# Fitting a nanobody to a UPAR/Ly6 domain

How does a binder cover a surface where oily and charged side chains sit side by side? This site, on a UPAR/Ly6 domain-containing protein from Percomorphaceae, mixes aliphatic and aromatic residues with aspartate, lysine and arginine, spread over helix, strand and loop. Burying nonpolar surface is generally favorable, but a polar group taken out of water needs a new partner.

The target: MKTVIFALLVLLATTQSEALRCKCGGTYRNCRDPVETCYGSNQACASVIITVGSRPSYFQSCMSLLDCNKLNRPGISTARCCTTDLCNR

The starting nanobody (VHH): EVQLVESGGGLVQPGGSLRLSCAASGFTVSRYLVAWFRQAPGKEREGVSGINTKEGWEYYADSVKGRFTISSDNAKNTVYLQMNSLRPEDTAVYYCARANLLNLLLSTSSPNDYWGKGTLVTVSS

The predicted pose of the binder on its target:
Amino acid sequence: MKTVIFALLVLLATTQSEALRCKCGGTYRNCRDPVETCYGSNQACASVIITVGSRPSYFQSCMSLLDCNKLNRPGISTARCCTTDLCNR
Amino acid sequence: EVQLVESGGGLVQPGGSLRLSCAASGFTVSRYLVAWFRQAPGKEREGVSGINTKEGWEYYADSVKGRFTISSDNAKNTVYLQMNSLRPEDTAVYYCARANLLNLLLSTSSPNDYWGKGTLVTVSS
């Protein structure tokens, strides 16, 4: 009985929802893998175009939803922010 | 060696003006993003403004837009922050930095950023 209860508790812990996973790449990012796991609360997948300067730059990463929304600045950058796995195309 | 030296801080009454200077050495200010950050007591450091002369653009945080103006004198290798219509909430240590745009926009930093020691601005009657 105690062994079965412990095994059930371990199974419950291992079935907790996974952290958000996002595409990682582009400028400003040193991605080890093309997919990164987000750490922290209220995370989003970001797809960002920075339009200032002579050449636009683009990147994808995890970030907080608040930070992602800060990157919507007309004339400077546009960010798409979403909260499902790999949604930042 | 990259160095950034701020000056021009001081005590000013609300509604007053100050001009901060950032004298740079070890690099050419016109070739990099040079930015101002500030940190009020008990608060996180925040991005204020930045200038990229090579690319021809300026950035202002919403809290200072219309009141602050960033500029550069490339012959003196110096960046300025003209601060007008100052408010008590502008009280902070102001830092000059060579940083990337993402750090400026998100008020973050990287190990490769270069920072001055800061200049204190106090807005109080």

All structures and binding effects described here are computed, and none has been measured. Numbering runs sequentially along each chain, without an antibody scheme.

At the start, the binder's CDR3 lays L102, L105 and L106 around target L71. In CDR2, E55 and W57 meet target G53 and V52, while Y59 and framework D62 reach target R73. Each mutant is made from the best design so far, the parent, and compared with it.

## Y59S

What happens when serine replaces tyrosine in CDR2? With Y59S, predicted binding is about unchanged, and the parent stays. The tyrosine rests against target R73 and I76. Serine gives up that packing but hydrogen-bonds to R73, and binder L105 also comes into contact with the arginine. The new interactions may offset the lost ring.

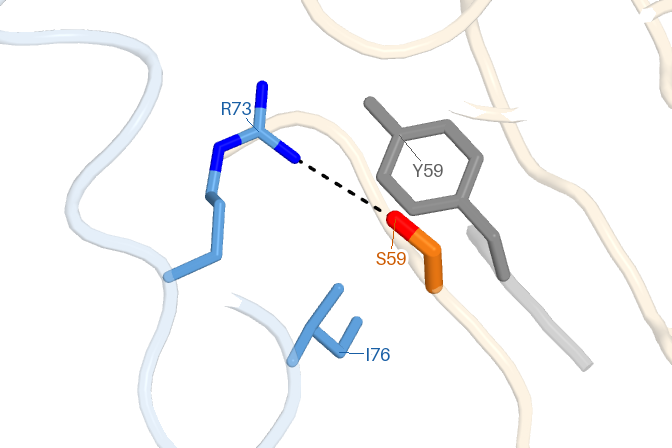
Y59S beside target R73 and I76, with the old side chain in gray, the new one in orange and target residues in blue. Throughout, dashed lines are the polar contacts of just the one model drawn; the discussion ignores those that don't recur across predictions.

## L106W

How does a larger hydrophobe fare at position 106 of CDR3? L106W is predicted to weaken binding greatly and is set aside. The leucine lies against the target's helical residues D67, K70 and L71, whereas the mutant cannot be placed reliably on the target. An indole may be too bulky there, though no trustworthy structure shows it.

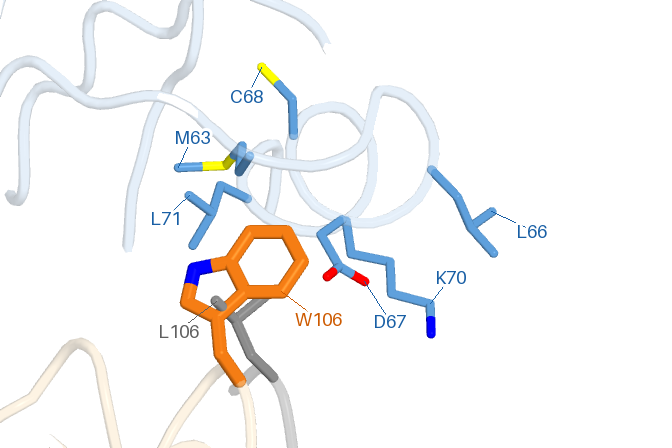
L106W with nearby target residues, including D67, K70 and L71.

## L101S

And if a CDR3 leucine becomes small and polar? L101S brings a large predicted loss. In the parent, L101 only grazes target I50 and V52, yet with serine the model finds no convincing bound arrangement. Such light contact hardly explains the size of the effect. Perhaps the leucine also shapes the loop or shelters nonpolar surface from water.

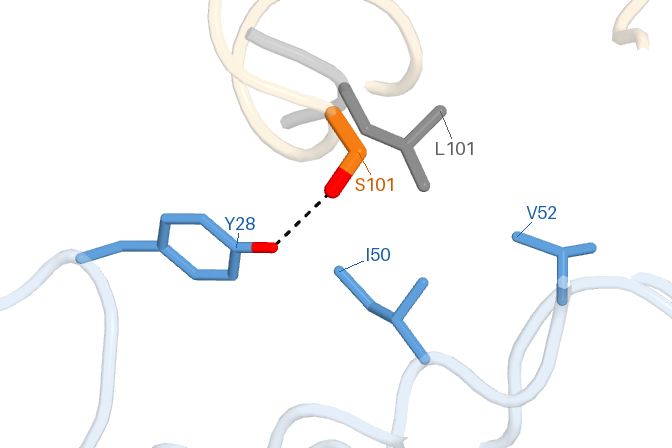
L101S near target Y28, I50 and V52.

## A99T

What does threonine do in place of alanine near the start of CDR3? A99T is predicted to improve binding, and this mutant becomes the parent. Neither residue keeps a steady contact with the target, so the contacts offer no explanation. Threonine's branched side chain might help set the shape of the loop that follows.

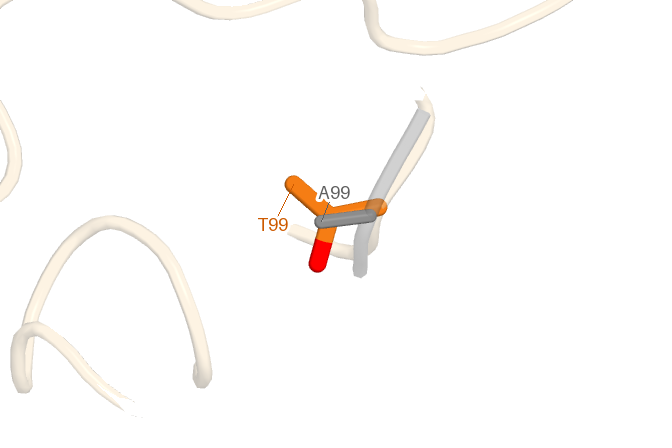
A99T, with no target residue close enough to be drawn.

## W57F

Does ring size matter at position 57 of CDR2? W57F gives a predicted gain and is carried forward with A99T. Tryptophan contacts target V52, while phenylalanine touches both V52 and G53. Binder E55 gains hydrogen bonds to the side chain and backbone of target S54, and the backbone of binder L105 gains one to target R73. The smaller ring plausibly lets CDR2 settle against the target loop.

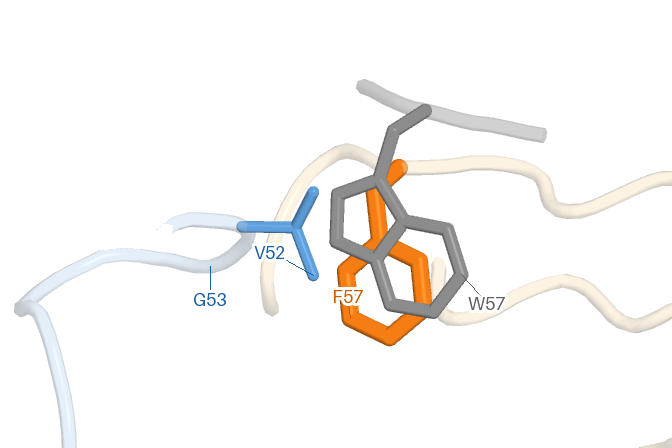
W57F beside target V52 and G53.

## L102N

What comes of putting an amide in the middle of CDR3? L102N is predicted to impair binding severely. The parent's leucine nestles among target Y28, F59 and L71, and the mutant has no dependable docked structure. Asparagine is close to leucine in size, so polarity is the likely trouble: this largely nonpolar patch offers an amide little in exchange for its water.

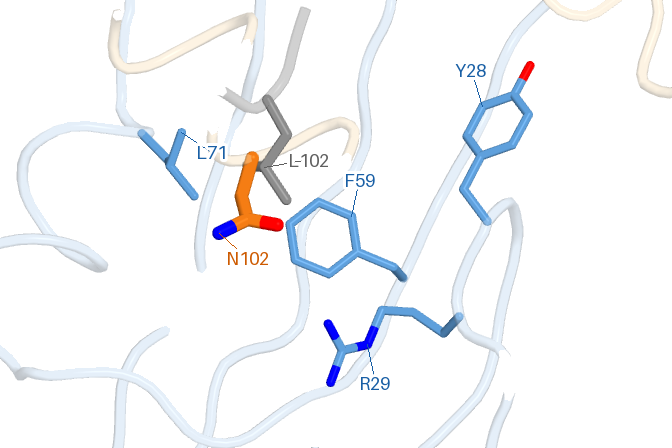
L102N among target Y28, R29, F59 and L71.

## L106R

How about a positive charge at position 106? Predicted binding is sharply reduced by L106R. Leucine contacts target D67, K70 and L71, and one might expect arginine to pair with the aspartate, but no reliable complex emerges. Together with the tryptophan result, this suggests that a compact nonpolar side chain suits the helix, even with charged residues close by.

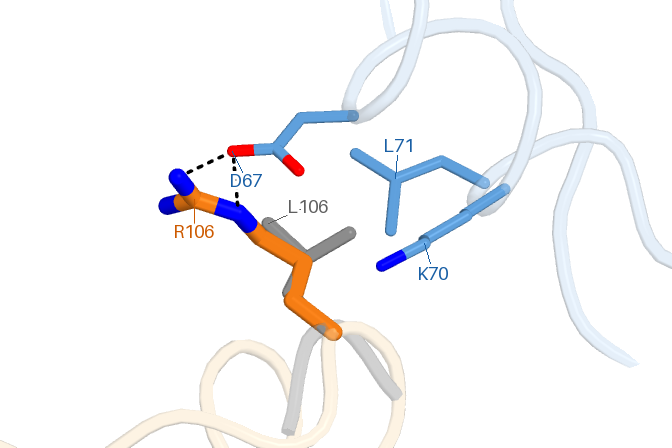
L106R next to target D67, K70 and L71.

## Y59F

What is the hydroxyl of binder Y59 worth? Y59F leaves predicted binding essentially the same, so tyrosine stays. In the current parent it hydrogen-bonds to target R73 and lies against R73 and I76. Phenylalanine keeps the packing but loses that bond, and the bond from binder L105's backbone to R73 goes too. Neither hydrogen bond appears to contribute much.

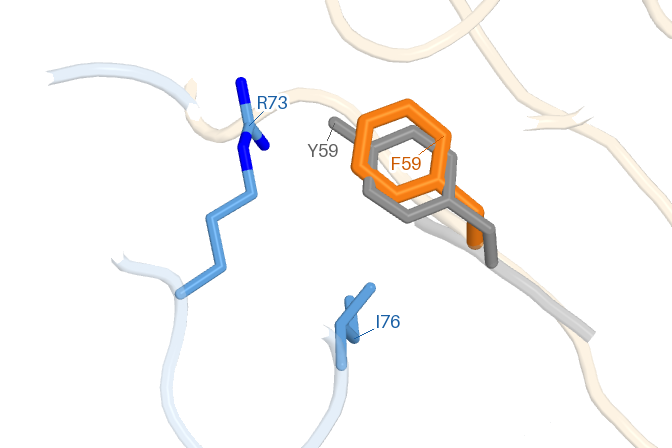
Y59F beside target R73 and I76.

## F57I

What if position 57 trades its ring for a branched chain? The F57I mutant is predicted to bind better and becomes the parent. Isoleucine keeps the contact with target V52 and releases G53. Binder E55 now uses its backbone, instead of its side chain, to hydrogen-bond with target S54.

At target R73, binder D62 regains the salt bridge seen in the starting design, while the backbone bond from binder L105 is lost. Less bulk at 57 may let the neighboring main chains pair more comfortably.

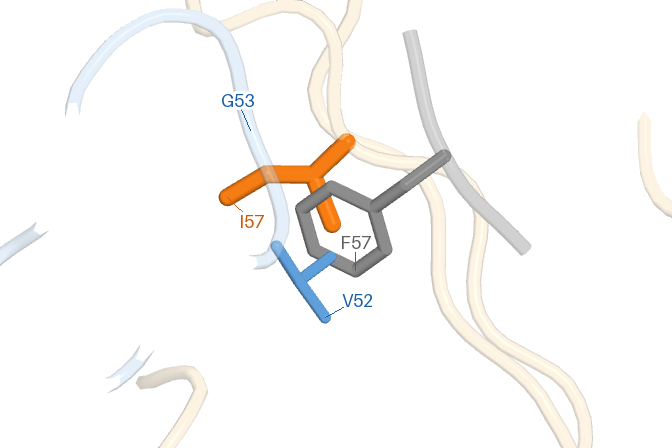
F57I beside target V52 and G53.

## L101Y

How does an aromatic ring do at position 101? L101Y is predicted to bind far worse. By now the parent's leucine sits properly against target I50 and V52, but with tyrosine the binder's placement becomes uncertain. A long, flat ring with a polar tip is probably a poor match for these aliphatic neighbors.

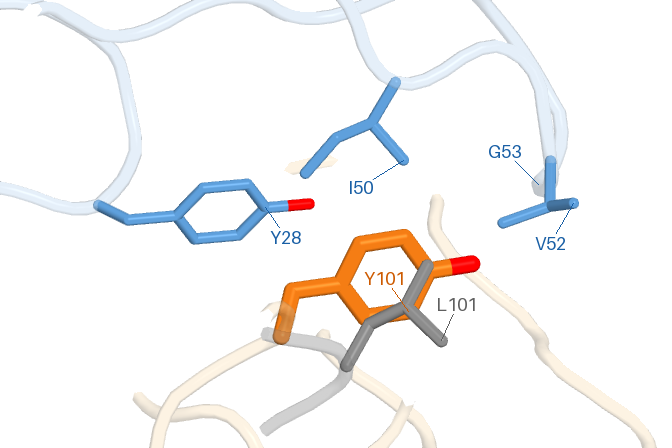
L101Y with target Y28, I50, V52 and G53.

## L101I

And leucine's isomer at the same position? L101I makes no appreciable difference to predicted binding, and leucine is retained. Isoleucine preserves the contacts with target I50 and V52 and adds Y28, while the salt bridge between binder D62 and target R73 disappears. The position seems to accept either branching pattern in an aliphatic side chain of this size.

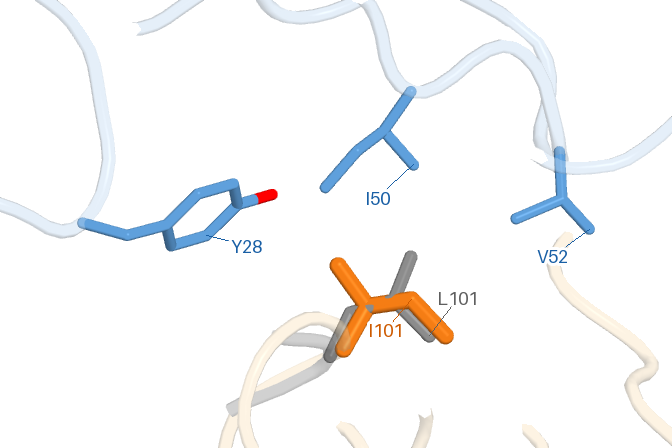
L101I near target Y28, I50 and V52.

## K54R

Does it matter which basic residue occupies position 54 of CDR2? Predicted binding is about level after K54R, so the parent keeps lysine. Neither side chain engages the target consistently, and the charge is conserved, which fits a neutral result.

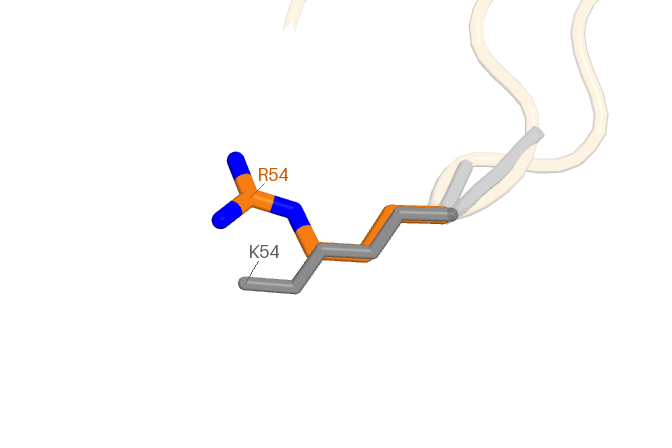
K54R, with no target residue near enough to appear.

## L102F

What does phenylalanine bring to position 102? The result of L102F is a large predicted loss. The ring still meets target Y28 and F59 but misses L71, which leucine reaches. Elsewhere, binder L101 loses target V52, binder L106 loses target K70, and binder D62 loses its salt bridge. The ring may prop the interface apart, suggesting that shape matters here as well as hydrophobicity.

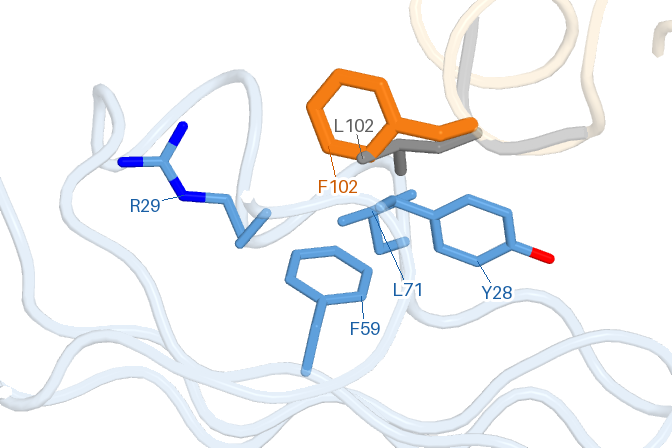
L102F among target Y28, R29, F59 and L71.

## L102D

And a negative charge in that spot? L102D is predicted to weaken binding greatly. Aspartate forms a salt bridge with target R29 and still touches target F59, but gives up leucine's contacts with Y28 and L71. CDR2 also rearranges: binder I57 leaves target V52, and binder G56 replaces E55 in bonding to target S54.

Binder L101 and L105 pick up contacts with target Y28 and R73, respectively. Apparently these gains and the new ion pair cannot repay the cost of putting a charge where leucine fits.

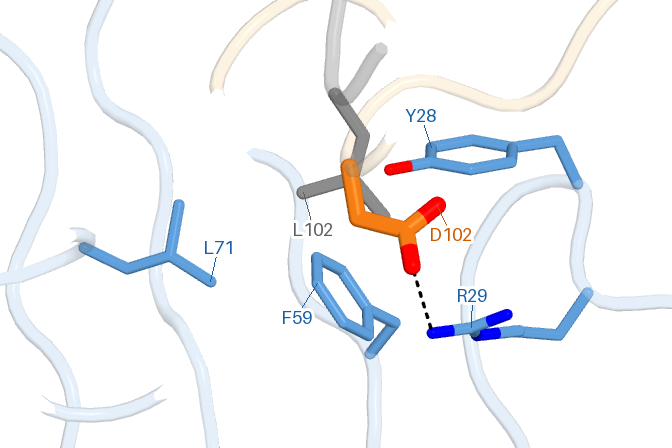
L102D with target Y28, R29, F59 and L71.

## L101R

What follows when position 101 becomes long and charged? L101R strongly reduces predicted binding. Arginine stays against target I50 and hydrogen-bonds to target Y28 and S57 and to the backbone of V52 and R55, while binder I57 gains target G53. However, leucine's nonpolar contact with V52 is gone. The new bonds may merely replace those arginine already makes with water, leaving the lost packing uncompensated.

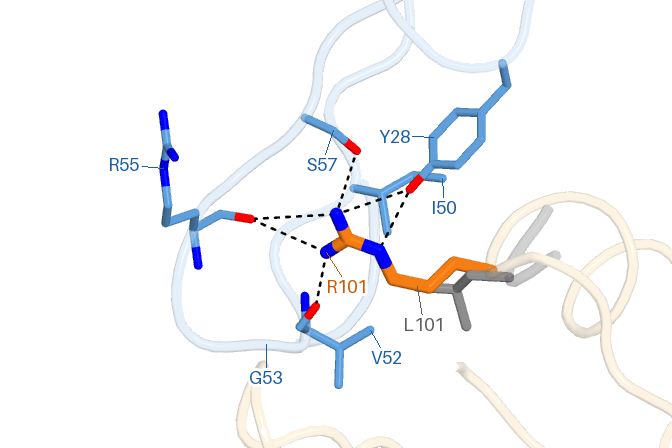
L101R surrounded by target Y28, I50, V52, G53, R55 and S57.

## N100F

How does CDR3 respond to a ring in place of its asparagine at 100? N100F is predicted to bind much worse. Both residues lean on target Y28, but in the mutant, neighboring binder L101 comes away from target I50 and V52. At target R73, binder D62 loses its salt bridge and binder L105 gains a backbone hydrogen bond. The damage likely arises from displacing the adjacent leucine.

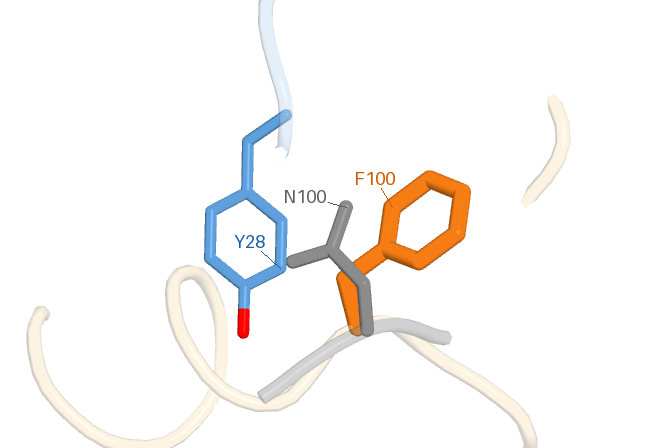
N100F beside target Y28.

## N100R

What about a flexible, charged side chain there? N100R is predicted to impair binding heavily. Contact with target Y28 persists, but binder L101 and L105 both lose target I50, and binder E55 loses a hydrogen bond to target S54. Since chemically different replacements both disturb L101, the small size of asparagine may be what lets the loop seat itself.

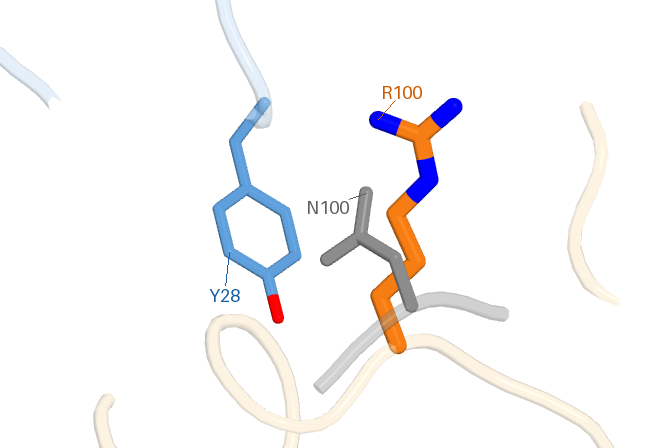
N100R beside target Y28.

## L105R

What does arginine do farther along CDR3, at position 105? Predicted binding falls steeply with L105R. The parent's leucine spans target I50, L71 and I76, linking strand, helix and loop, while the mutant yields no credible bound structure. Burying a charge among these aliphatic residues is a likely cause, although this substitution alone cannot separate charge from size.

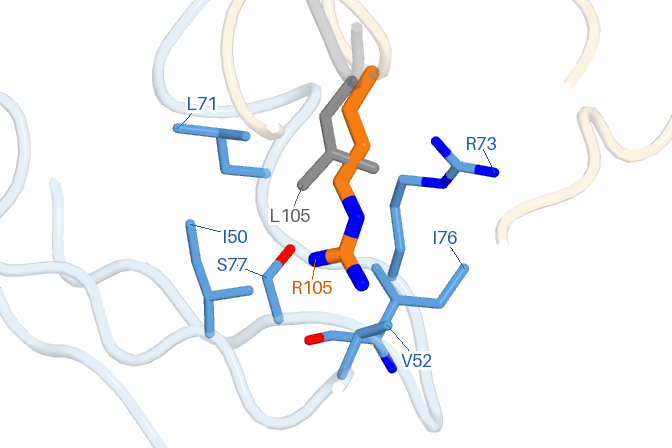
L105R laid onto the parent's pose, with target I50, V52, L71, R73, I76 and S77.

## I57V

What difference does one carbon fewer make at position 57? I57V leaves predicted binding about where it was, and isoleucine stays. Valine rests on target V52 just as isoleucine does, so a short branched side chain seems sufficient for this contact.

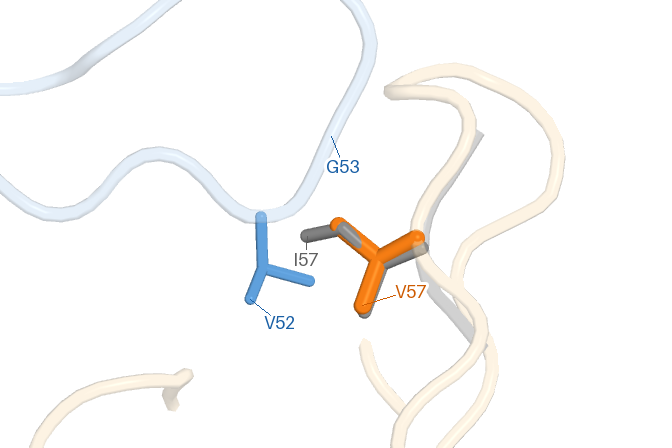
I57V beside target V52 and G53.

## The resulting design

The best design is the mutant that emerges from F57I. Relative to the start it carries A99T and W57I, the latter reached by way of phenylalanine. It is predicted to bind far better than the starting nanobody, and its interface is modelled with confidence.

Its sequence: EVQLVESGGGLVQPGGSLRLSCAASGFTVSRYLVAWFRQAPGKEREGVSGINTKEGIEYYADSVKGRFTISSDNAKNTVYLQMNSLRPEDTAVYYCARTNLLNLLLSTSSPNDYWGKGTLVTVSS

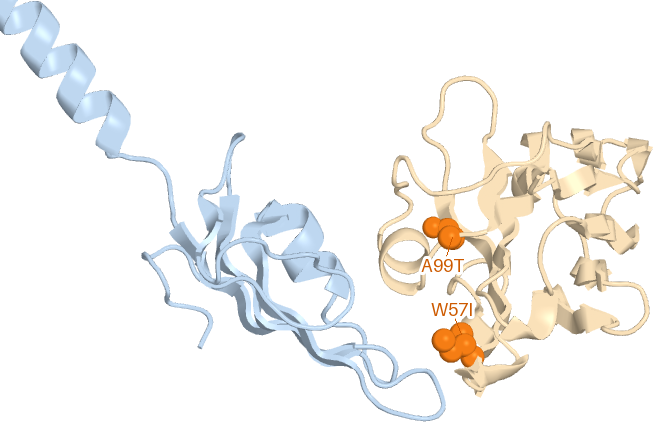
The whole final complex, with the target in pale blue, the binder in pale orange and the side chains that differ from the start as orange spheres.

## What does this target want from a binder?

The predictions favor an interface carried by medium-sized aliphatic side chains in CDR3. Binder L101 covers target I50 and V52, and isoleucine serves about as well. Binder L102 fits among target Y28, F59 and L71; L105 spans target I50, L71 and I76; and L106 lies along the target helix. Just before them, asparagine is favored at 100 over the larger residues tried, and threonine at 99 over alanine.

In CDR2, the predictions favor isoleucine or valine over a ring at 57, against target V52, with the backbone of binder E55 bonded to target S54. The region around target R73 is more forgiving: binder position 59 accepts tyrosine, phenylalanine or serine, and the salt bridge from binder D62 can lapse without a clear predicted cost.

The substitutions to avoid are polar, charged or aromatic replacements for the CDR3 leucines that meet the target, and extra bulk at 100. Every such mutant tried shows a large predicted loss, even when it adds hydrogen bonds or a salt bridge.